Substitutions in a nanobody directed at a MutT/nudix hydrolase

The binder, a nanobody of 126 residues, covers a surface of loops and adjoining helices on a MutT/nudix family DNA hydrolase from Pseudonocardiaceae. Charged and nonpolar side chains lie close together on this surface. All structures and binding effects described here come from computation, and none has been measured.

Target sequence: MDYIDTADAVLFAYDYQRTLRVLTILRRWDPFQGRKALPGGHVDPGEDTRAAAARELAEETSVILPATQLSQVDVYAAPGRDPRGPYRTFAYTALLPTMPRPIAADDAAAAEWTPVPLIRAELHSMAFDHRTIVLDAAATLGLIRAV

Starting binder sequence: QVQLQESGGGLVQAGGSLRLSCAASGNTSGIVAMGWYRQAPGKERELVASIIGYKTTKYADSVKGRFTISRDNAKNTVYLQMNSLKPEDTAVYYCAAVVVTPDFPVTTVDDGFNYWGQGTQVTVSS

Predicted complex (target, then binder):
Amino acid sequence: MDYIDTADAVLFAYDYQRTLRVLTILRRWDPFQGRKALPGGHVDPGEDTRAAAARELAEETSVILPATQLSQVDVYAAPGRDPRGPYRTFAYTALLPTMPRPIAADDAAAAEWTPVPLIRAELHSMAFDHRTIVLDAAATLGLIRAV
Amino acid sequence: QVQLQESGGGLVQAGGSLRLSCAASGNTSGIVAMGWYRQAPGKERELVASIIGYKTTKYADSVKGRFTISRDNAKNTVYLQMNSLKPEDTAVYYCAAVVVTPDFPVTTVDDGFNYWGQGTQVTVSS
């Protein structure tokens, strides 16, 4: 099966009260308009997927970090995960030492640091399979227990 | 390691147009964003326009609708199309880039510009 490749960035940081947060955007367009999502987008022809995650992060949130500081989480290719077609995403993660203030841009209507406990409790609905990706990434980094 | 070379400045009458170019050379693989700043005599340097990656643009309020930034990936070149020029646009225009290395601190684009061209003069006469 031919996939449409995307890359997503899962950035964590602790807030002042030591609550774990993940950087999210609000989607401007369908599908999932108005839902929280991870920063990300299409991998360009010939582009490394980790580099794509860093590029899309910068384009959508103005947050910059070297792609070499991103660790791979997994590849997510479940049928139907994206209603637009046979999309797979390459997810990359990092725990940041500080919480930079994002500036939403491009296809993002807003950008913010969302409390991971609210995502875990399903009090914030995320687009696509992004809740699973967030929880997997946090577990991979040892920030929560794997379920 | 990155060199930025501006071109396209000059003298133009009010209402006219100019197109600035900035070619990046050297180790350009780390360029995440490029932009244009300007500095008029007696004023502080200000952001005019920036482009993150290939398509996410930002403009100063004073130039919105008149100026357009674009980037040519193949040539690592950024352009500033300046239309409907006013005497107030008279300044030295500087190309700038955010170049990310492995030890680059986590930051935002506006605080990350670390390479600069030498500037090109734009003069708009009435």
């Amino acid at each position: 099966m031919d996939y449409i490749d995307t890359a997503d960035a899962v950035l964590f940081a602790y807030d002042y009260q030591r609550t774990l947060r993940v950087l999210t955007i609000l989607r401007r367009w369908d599908p999932f308009q108005g839902r929280k999502a991870l920063p990300g987008g299409h991998v360009d022809p010939g582009e490394d997927t980790r580099a794509a995650a860093a590029r899309e992060l910068a384009e959508e949130t103005s947050v910059i970090l070297p792609a070499t500081q991103l660790s791979q989480v997994d590849v997510y290719a479940a049928p139907g995960r994206d209603p637009r077609g046979p999309y797979r995403t390459f997810a990359y993660t990092a725990l940041l030492p500080t919480m930079p203030r994002p500036i939403a841009a491009d296809d993002a209507a807003a950008a913010e640091w969302t409390p991971v406990p609210l995502i875990r409790a399903e009090l914030h609905s995320m687009a696509f399979d992004h809740r699973t990706i967030v929880l997997d990434a946090a577990a991979t980094l040892g920030l929560i227990r794997a379920v | 390691q990155v060199q930025l070379q501006e071109s396209g400045g000059g003298l133009v009458q009010a209402g006219g147009s100019l197109r600035l170019s900035c070619a990046a050379s050297g180790n350009t693989s780390g360029i995440v964003a490029m932009g244009w700043y300007r500095q008029a005599p007696g004023k502080e340097r200000e952001l005019v326009a920036s482009i993150i990656g290939y398509k996410t643009t930002k403009y100063a309020d004073s130039v919105k609708g008149r100026f357009t930034i674009s980037r040519d990936n193949a040539k690592n070149t950024v352009y500033l199309q300046m239309n409907s020029l006013k005497p107030e646009d008279t300044a030295v225009y500087y190309c700038a880039a955010v170049v990310v290395t492995p030890d680059f601190p986590v930051t935002t684009v506006d605080d990350g510009f670390n390479y600069w061209g030498q500037g090109t003069q734009v003069t708009v006469s009435s």

Numbering is sequential along each chain and follows no antibody scheme. In the starting model, the binder's CDR2 loop lies against the target helix bearing Arg55 and Glu59, and CDR3 runs along target Ser62 to Pro66. Each trial alters the binder and is compared with the baseline, the best design up to that point.

If Tyr54Arg, Thr56Leu and Phe104Tyr were made together, binding to the target would probably be compromised. In the baseline, Tyr54 rests on target Arg55, Thr56 hydrogen-bonds to the backbone of target Glu59, and Phe104 lies against target Ile64 and Pro66. The variant cannot be placed reliably on the target, and the loss cannot be assigned to any one substitution.

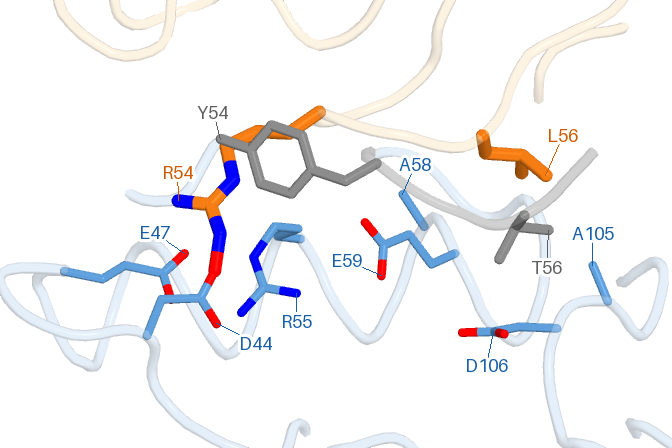
Tyr54Arg and Thr56Leu near target Asp44, Arg55 and Glu59, with old side chains gray, new ones orange and target residues blue. These views use one predicted model apiece and draw its polar contacts as dashes; the text counts only contacts that most of the models share.

In the second trial, Lys55Ser, Phe104Asn and Val109Tyr together lower predicted binding. Binder Lys55 normally forms a salt bridge with target Asp106, while Val109 pairs backbone to backbone with target Ser62 and touches Ser62 and Ile64. The variant removes a charge, makes a nonpolar contact polar and adds bulk. Any of these could contribute, and no dependable model of the complex emerges.

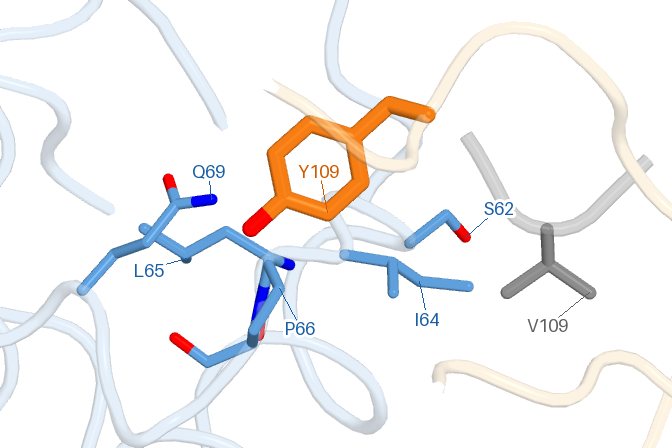
Val109Tyr, overlaid on the earlier design's pose, near target Ser62, Ile64 and Pro66.

According to the prediction, the Pro102Phe variant binds the target less well than the baseline. This CDR3 proline only grazes target Pro66, Thr68 and Gln69, and the variant's position is uncertain. Such light contacts explain little, but proline restricts the backbone and may help hold the loop in shape.

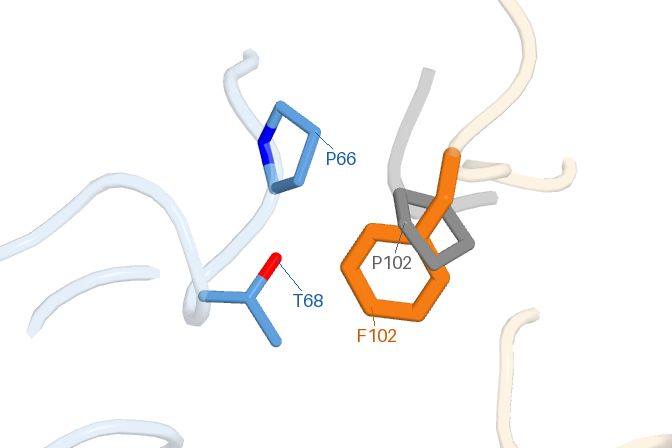
Pro102Phe, overlaid on the earlier design's pose, beside target Pro66 and Thr68.

With Phe104Val, binding would probably be impaired. The binder's phenyl ring covers the nonpolar side chains of target Ile64 and Pro66. Valine is also hydrophobic but much shorter, so it may fail to span this patch. No clear binding arrangement is found for the variant.

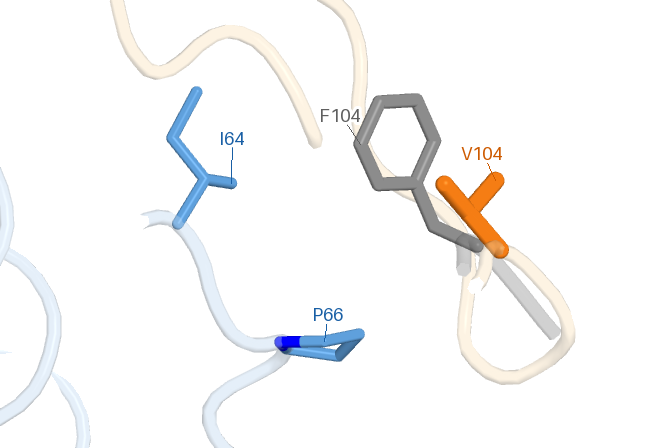
Phe104Val next to target Ile64 and Pro66.

Phe104Tyr on its own also reduces computed binding. Tyrosine keeps the ring and adds only a hydroxyl, yet the variant again lacks a well-defined placement. The hydroxyl may find neither room nor a partner near target Ile64 and Pro66. Together with the valine result, this suggests that the position needs both the reach of a ring and a wholly nonpolar side chain.

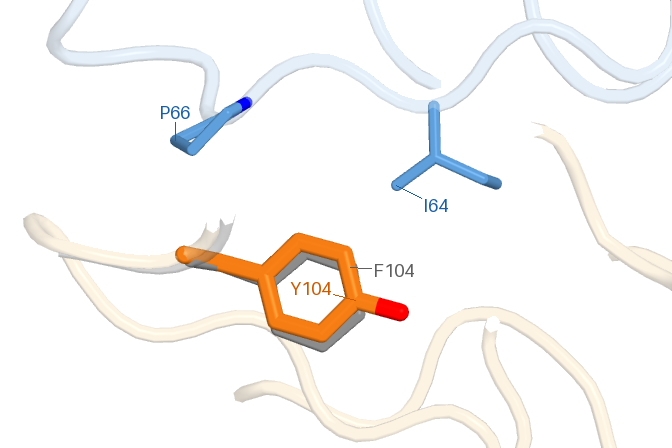
Phe104Tyr next to target Ile64 and Pro66.

The Val109Tyr variant is predicted to bind more weakly than the baseline. Binder Val109 sits where the two backbones meet, close against target Ser62 and Ile64. A large ring may be hard to accommodate there, although the modelled complex is too uncertain to show this.

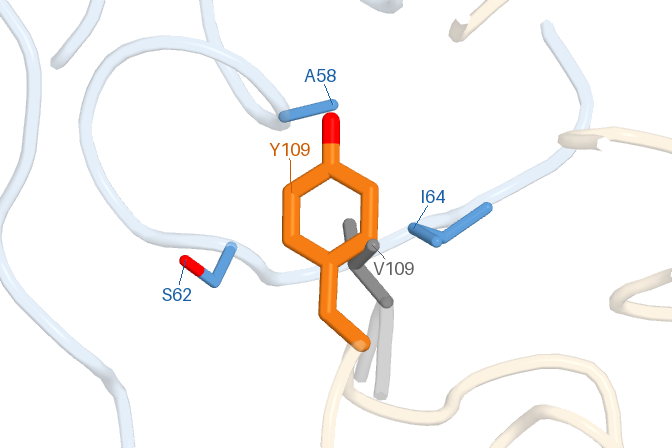
Val109Tyr near target Ala58, Ser62 and Ile64.

If Gly53Pro, Lys55Ser and Pro102Arg were combined, binding would likely suffer. Binder Gly53 brushes target Glu59, Lys55 pairs with target Asp106, and Pro102 lies at the edge of target Pro66. The substitutions stiffen CDR2, remove its salt bridge and take a proline out of CDR3. The variant has no trustworthy placement, and the three effects cannot be separated.

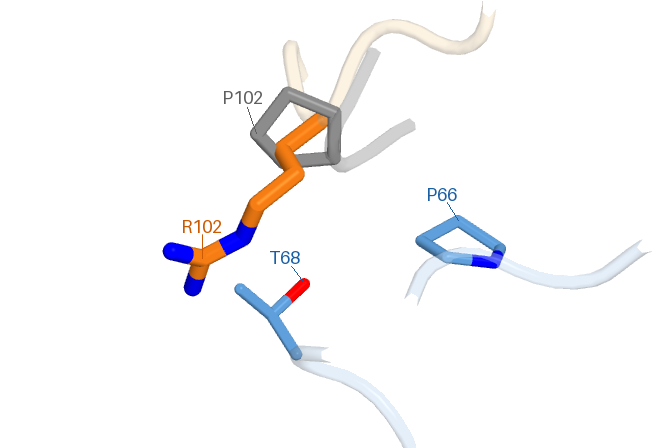
Pro102Arg, overlaid on the earlier design's pose, beside target Pro66 and Thr68.

Here Thr56Tyr lowers predicted binding. The small binder threonine sits close enough to hydrogen-bond to the backbone of target Glu59, whereas the tyrosine variant settles into no convincing position. Bulk may be unwelcome so near the helix, which would also fit the earlier combination containing leucine at this site.

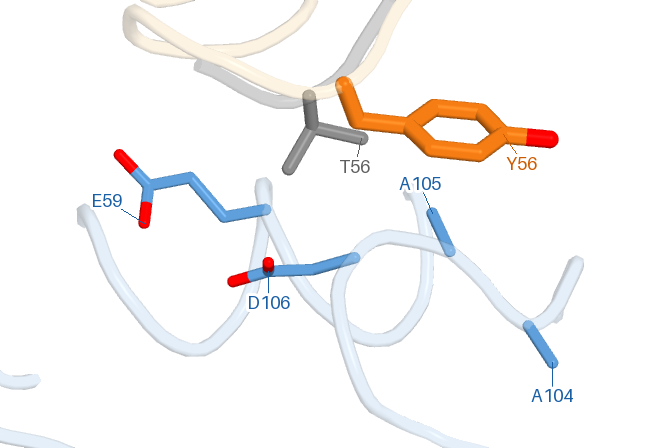
Thr56Tyr near target Glu59, Ala105 and Asp106.

According to the prediction, the variant with Tyr54Arg alone binds the target better than the baseline. Where tyrosine only rested on target Arg55, arginine forms salt bridges with target Asp44, Glu56 and Glu59, and its backbone hydrogen-bonds to Glu59. It remains close to the like charge of target Arg55, but the surrounding acidic residues appear to outweigh that repulsion. The predicted loss in the first trial therefore probably came from the accompanying substitutions. Tyr54Arg is carried forward into the baseline.

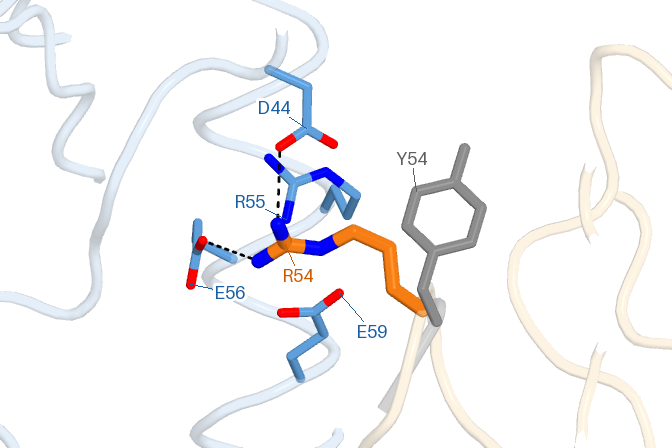
Tyr54Arg among target Asp44, Arg55, Glu56 and Glu59.

If Thr107Asp were added, binding would probably be severely compromised. Binder Thr107 shares a backbone hydrogen bond with target Ile64, and the variant cannot be positioned with any certainty. Aspartate could in principle make the same bond. However, it brings a charge next to a nonpolar residue and suits an extended backbone less well than the branched threonine, and either may upset the pairing.

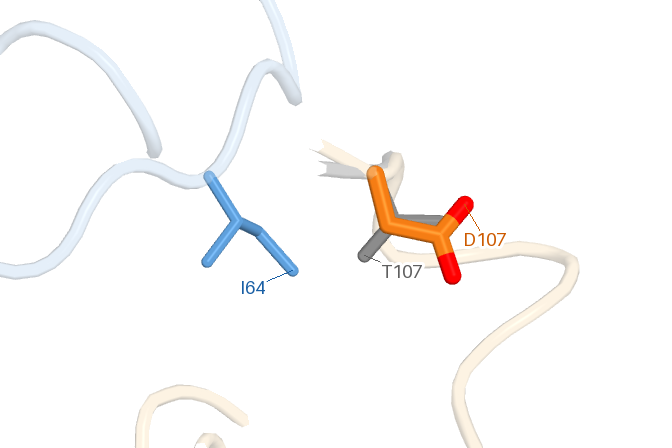
Thr107Asp beside target Ile64.

Tried on the baseline that now carries Arg54, Val109Tyr sharply lowers predicted binding. The model again gives no reliable replacement for the valine's contacts with target Ser62 and Ile64. The added salt bridges in CDR2 apparently do not compensate for a large side chain at this point in CDR3.

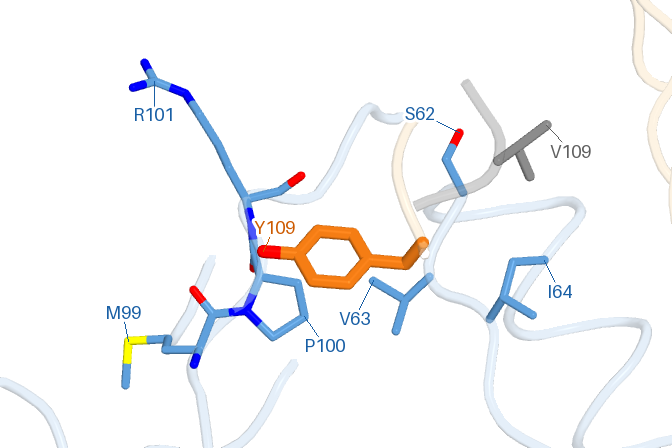
Val109Tyr, overlaid on the earlier design's pose, near target Ser62, Ile64 and Arg101.

The variant combining Val106Pro, Thr107Val and Thr108Gln is predicted to bind better than the baseline. Binder Pro106 keeps the valine's contact with target Leu96 but gives up the one with Pro100, and Val107 preserves the backbone bond to target Ile64. Gln108 reaches target Ile103, whereas threonine only skimmed the nearby surface. Elsewhere in the loop, the backbones of binder Pro102 and Phe104 gain hydrogen bonds to target Gln69. CDR3 may be seated more favorably as a whole, but no single substitution can be credited. All three enter the baseline.

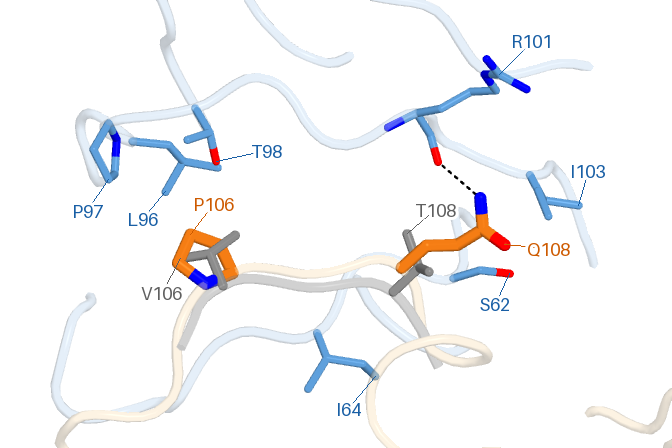
Val106Pro and Thr108Gln near target Leu96, Arg101 and Ile103.

With Lys58Arg, binding would probably be improved. This lysine in the binder's CDR2 makes no lasting contact with the target, while arginine lies against target Ile103. The charge is unchanged, so the gain plausibly comes from the longer reach and flat end of arginine, which can cover a nonpolar side chain. Lys58Arg is retained.

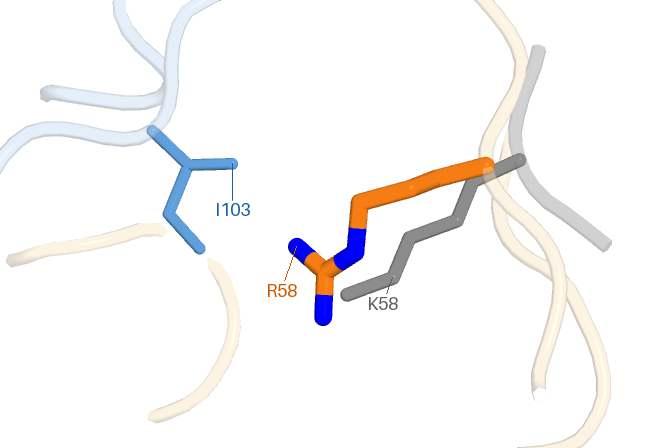
Lys58Arg beside target Ile103.

Here Val109Phe greatly reduces computed binding. Phenylalanine keeps the backbone bond to target Ser62 and still touches Ser62 and Ile64, so the contacts do not account for the loss. Since tyrosine also fares poorly at this position, the likelier difficulty is the size of the ring and not the hydroxyl.

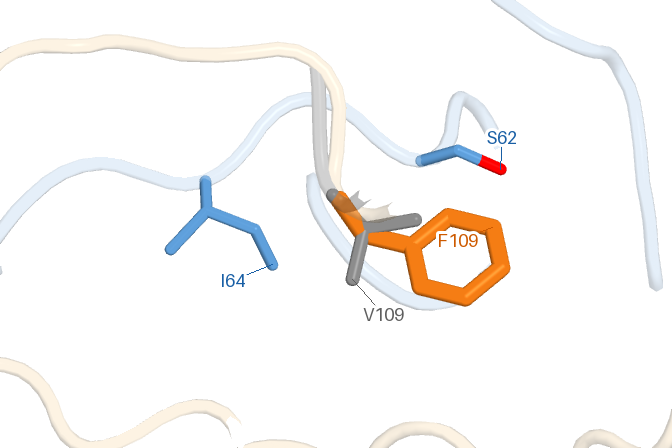
Val109Phe against target Ser62 and Ile64.

According to the prediction, the Gln108Asn variant binds about as well as the baseline. The shorter amide loses the contact with target Ile103 and instead hydrogen-bonds to the backbone of target Arg101. The two interactions seem to be of similar value, and the baseline keeps glutamine.

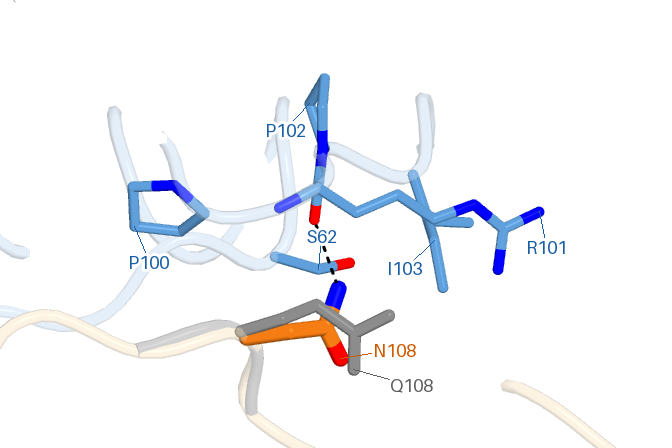
Gln108Asn near target Arg101, Pro102 and Ile103.

If Val98Phe were made, binding would probably be much weaker. Binder Val98, at the base of CDR3, is only just in contact with target Ile64, and phenylalanine presses against it. New contacts appear from binder Thr56, Pro102 and Pro106 to target Glu59, Thr68 and Pro97, respectively. However, binder Phe104 loses its packing on target Ile64 and Pro66, and binder Ile52 loses target Glu59. The new ring appears to displace Phe104 from its patch, at a cost that the added contacts do not repay.

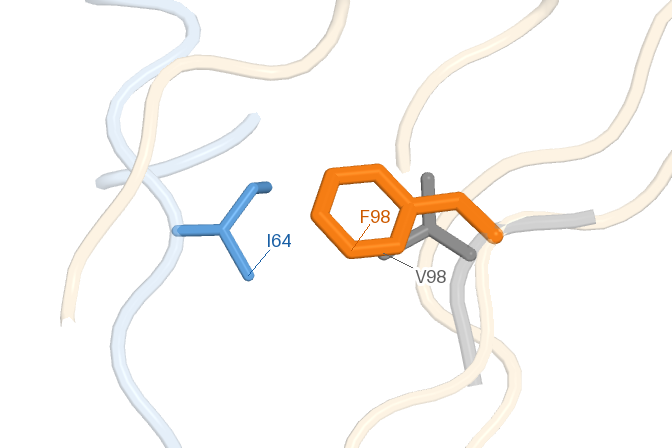
Val98Phe beside target Ile64.

Together, Ile52Val, Arg58Gly and Asp103Glu lower predicted binding. Binder Ile52 touches target Ala58, Glu59 and Ser62, but valine reaches only Ala58. Glycine gives up the arginine's contact with target Ile103, and binder residue 103 stays at the fringe of target Gln69 with either acidic side chain. The reduced CDR2 packing is the likely cause, although the substitutions are not tested separately here.

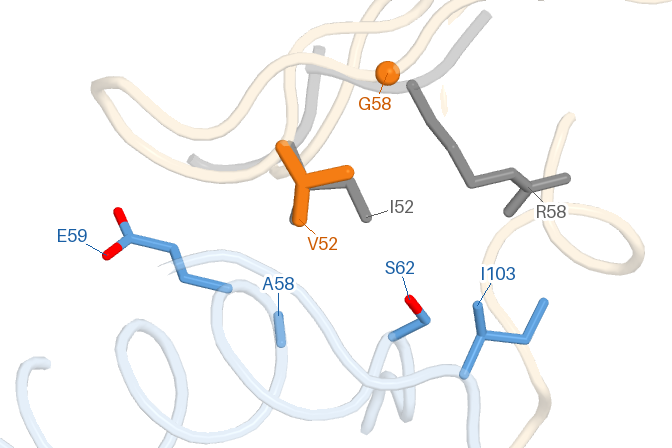
Ile52Val and Arg58Gly near target Ala58, Glu59, Ser62 and Ile103.

The best design overall carries Tyr54Arg, Lys58Arg, Val106Pro, Thr107Val and Thr108Gln. It is predicted to bind far better than the starting nanobody, and its interface is modelled with confidence.

Final binder sequence: QVQLQESGGGLVQAGGSLRLSCAASGNTSGIVAMGWYRQAPGKERELVASIIGRKTTRYADSVKGRFTISRDNAKNTVYLQMNSLKPEDTAVYYCAAVVVTPDFPPVQVDDGFNYWGQGTQVTVSS

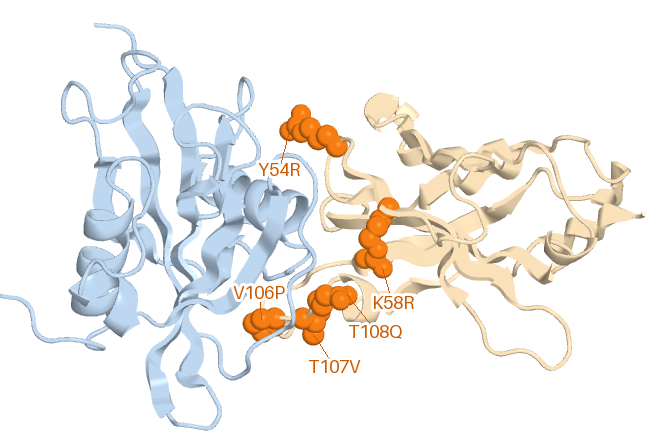
The whole final complex, with the target pale blue, the binder pale orange and the side chains that differ from the start as orange spheres.

Against this target, the predictions favor a CDR3 that pairs its backbone with target Ser62 and Ile64 through compact, branched residues at binder positions 107 and 109. The nonpolar patch at target Ile64 and Pro66 is best covered by phenylalanine at binder position 104, supported by Val32 and Val100. Proline is favored at binder position 102, and Pro106 suits target Leu65 and Leu96, though it was tested only in combination. Binder position 108 accepts either glutamine or asparagine.

In CDR2, the predictions favor arginine at position 54, whose salt bridge to target Asp44 persists in the final model, and arginine at position 58 to reach target Ile103. They also support keeping binder Ile52 and the small Thr56 against the target helix. They argue against aromatic rings at binder positions 56, 98, 102 and 109, aspartate at 107, and a shorter or more polar side chain at 104.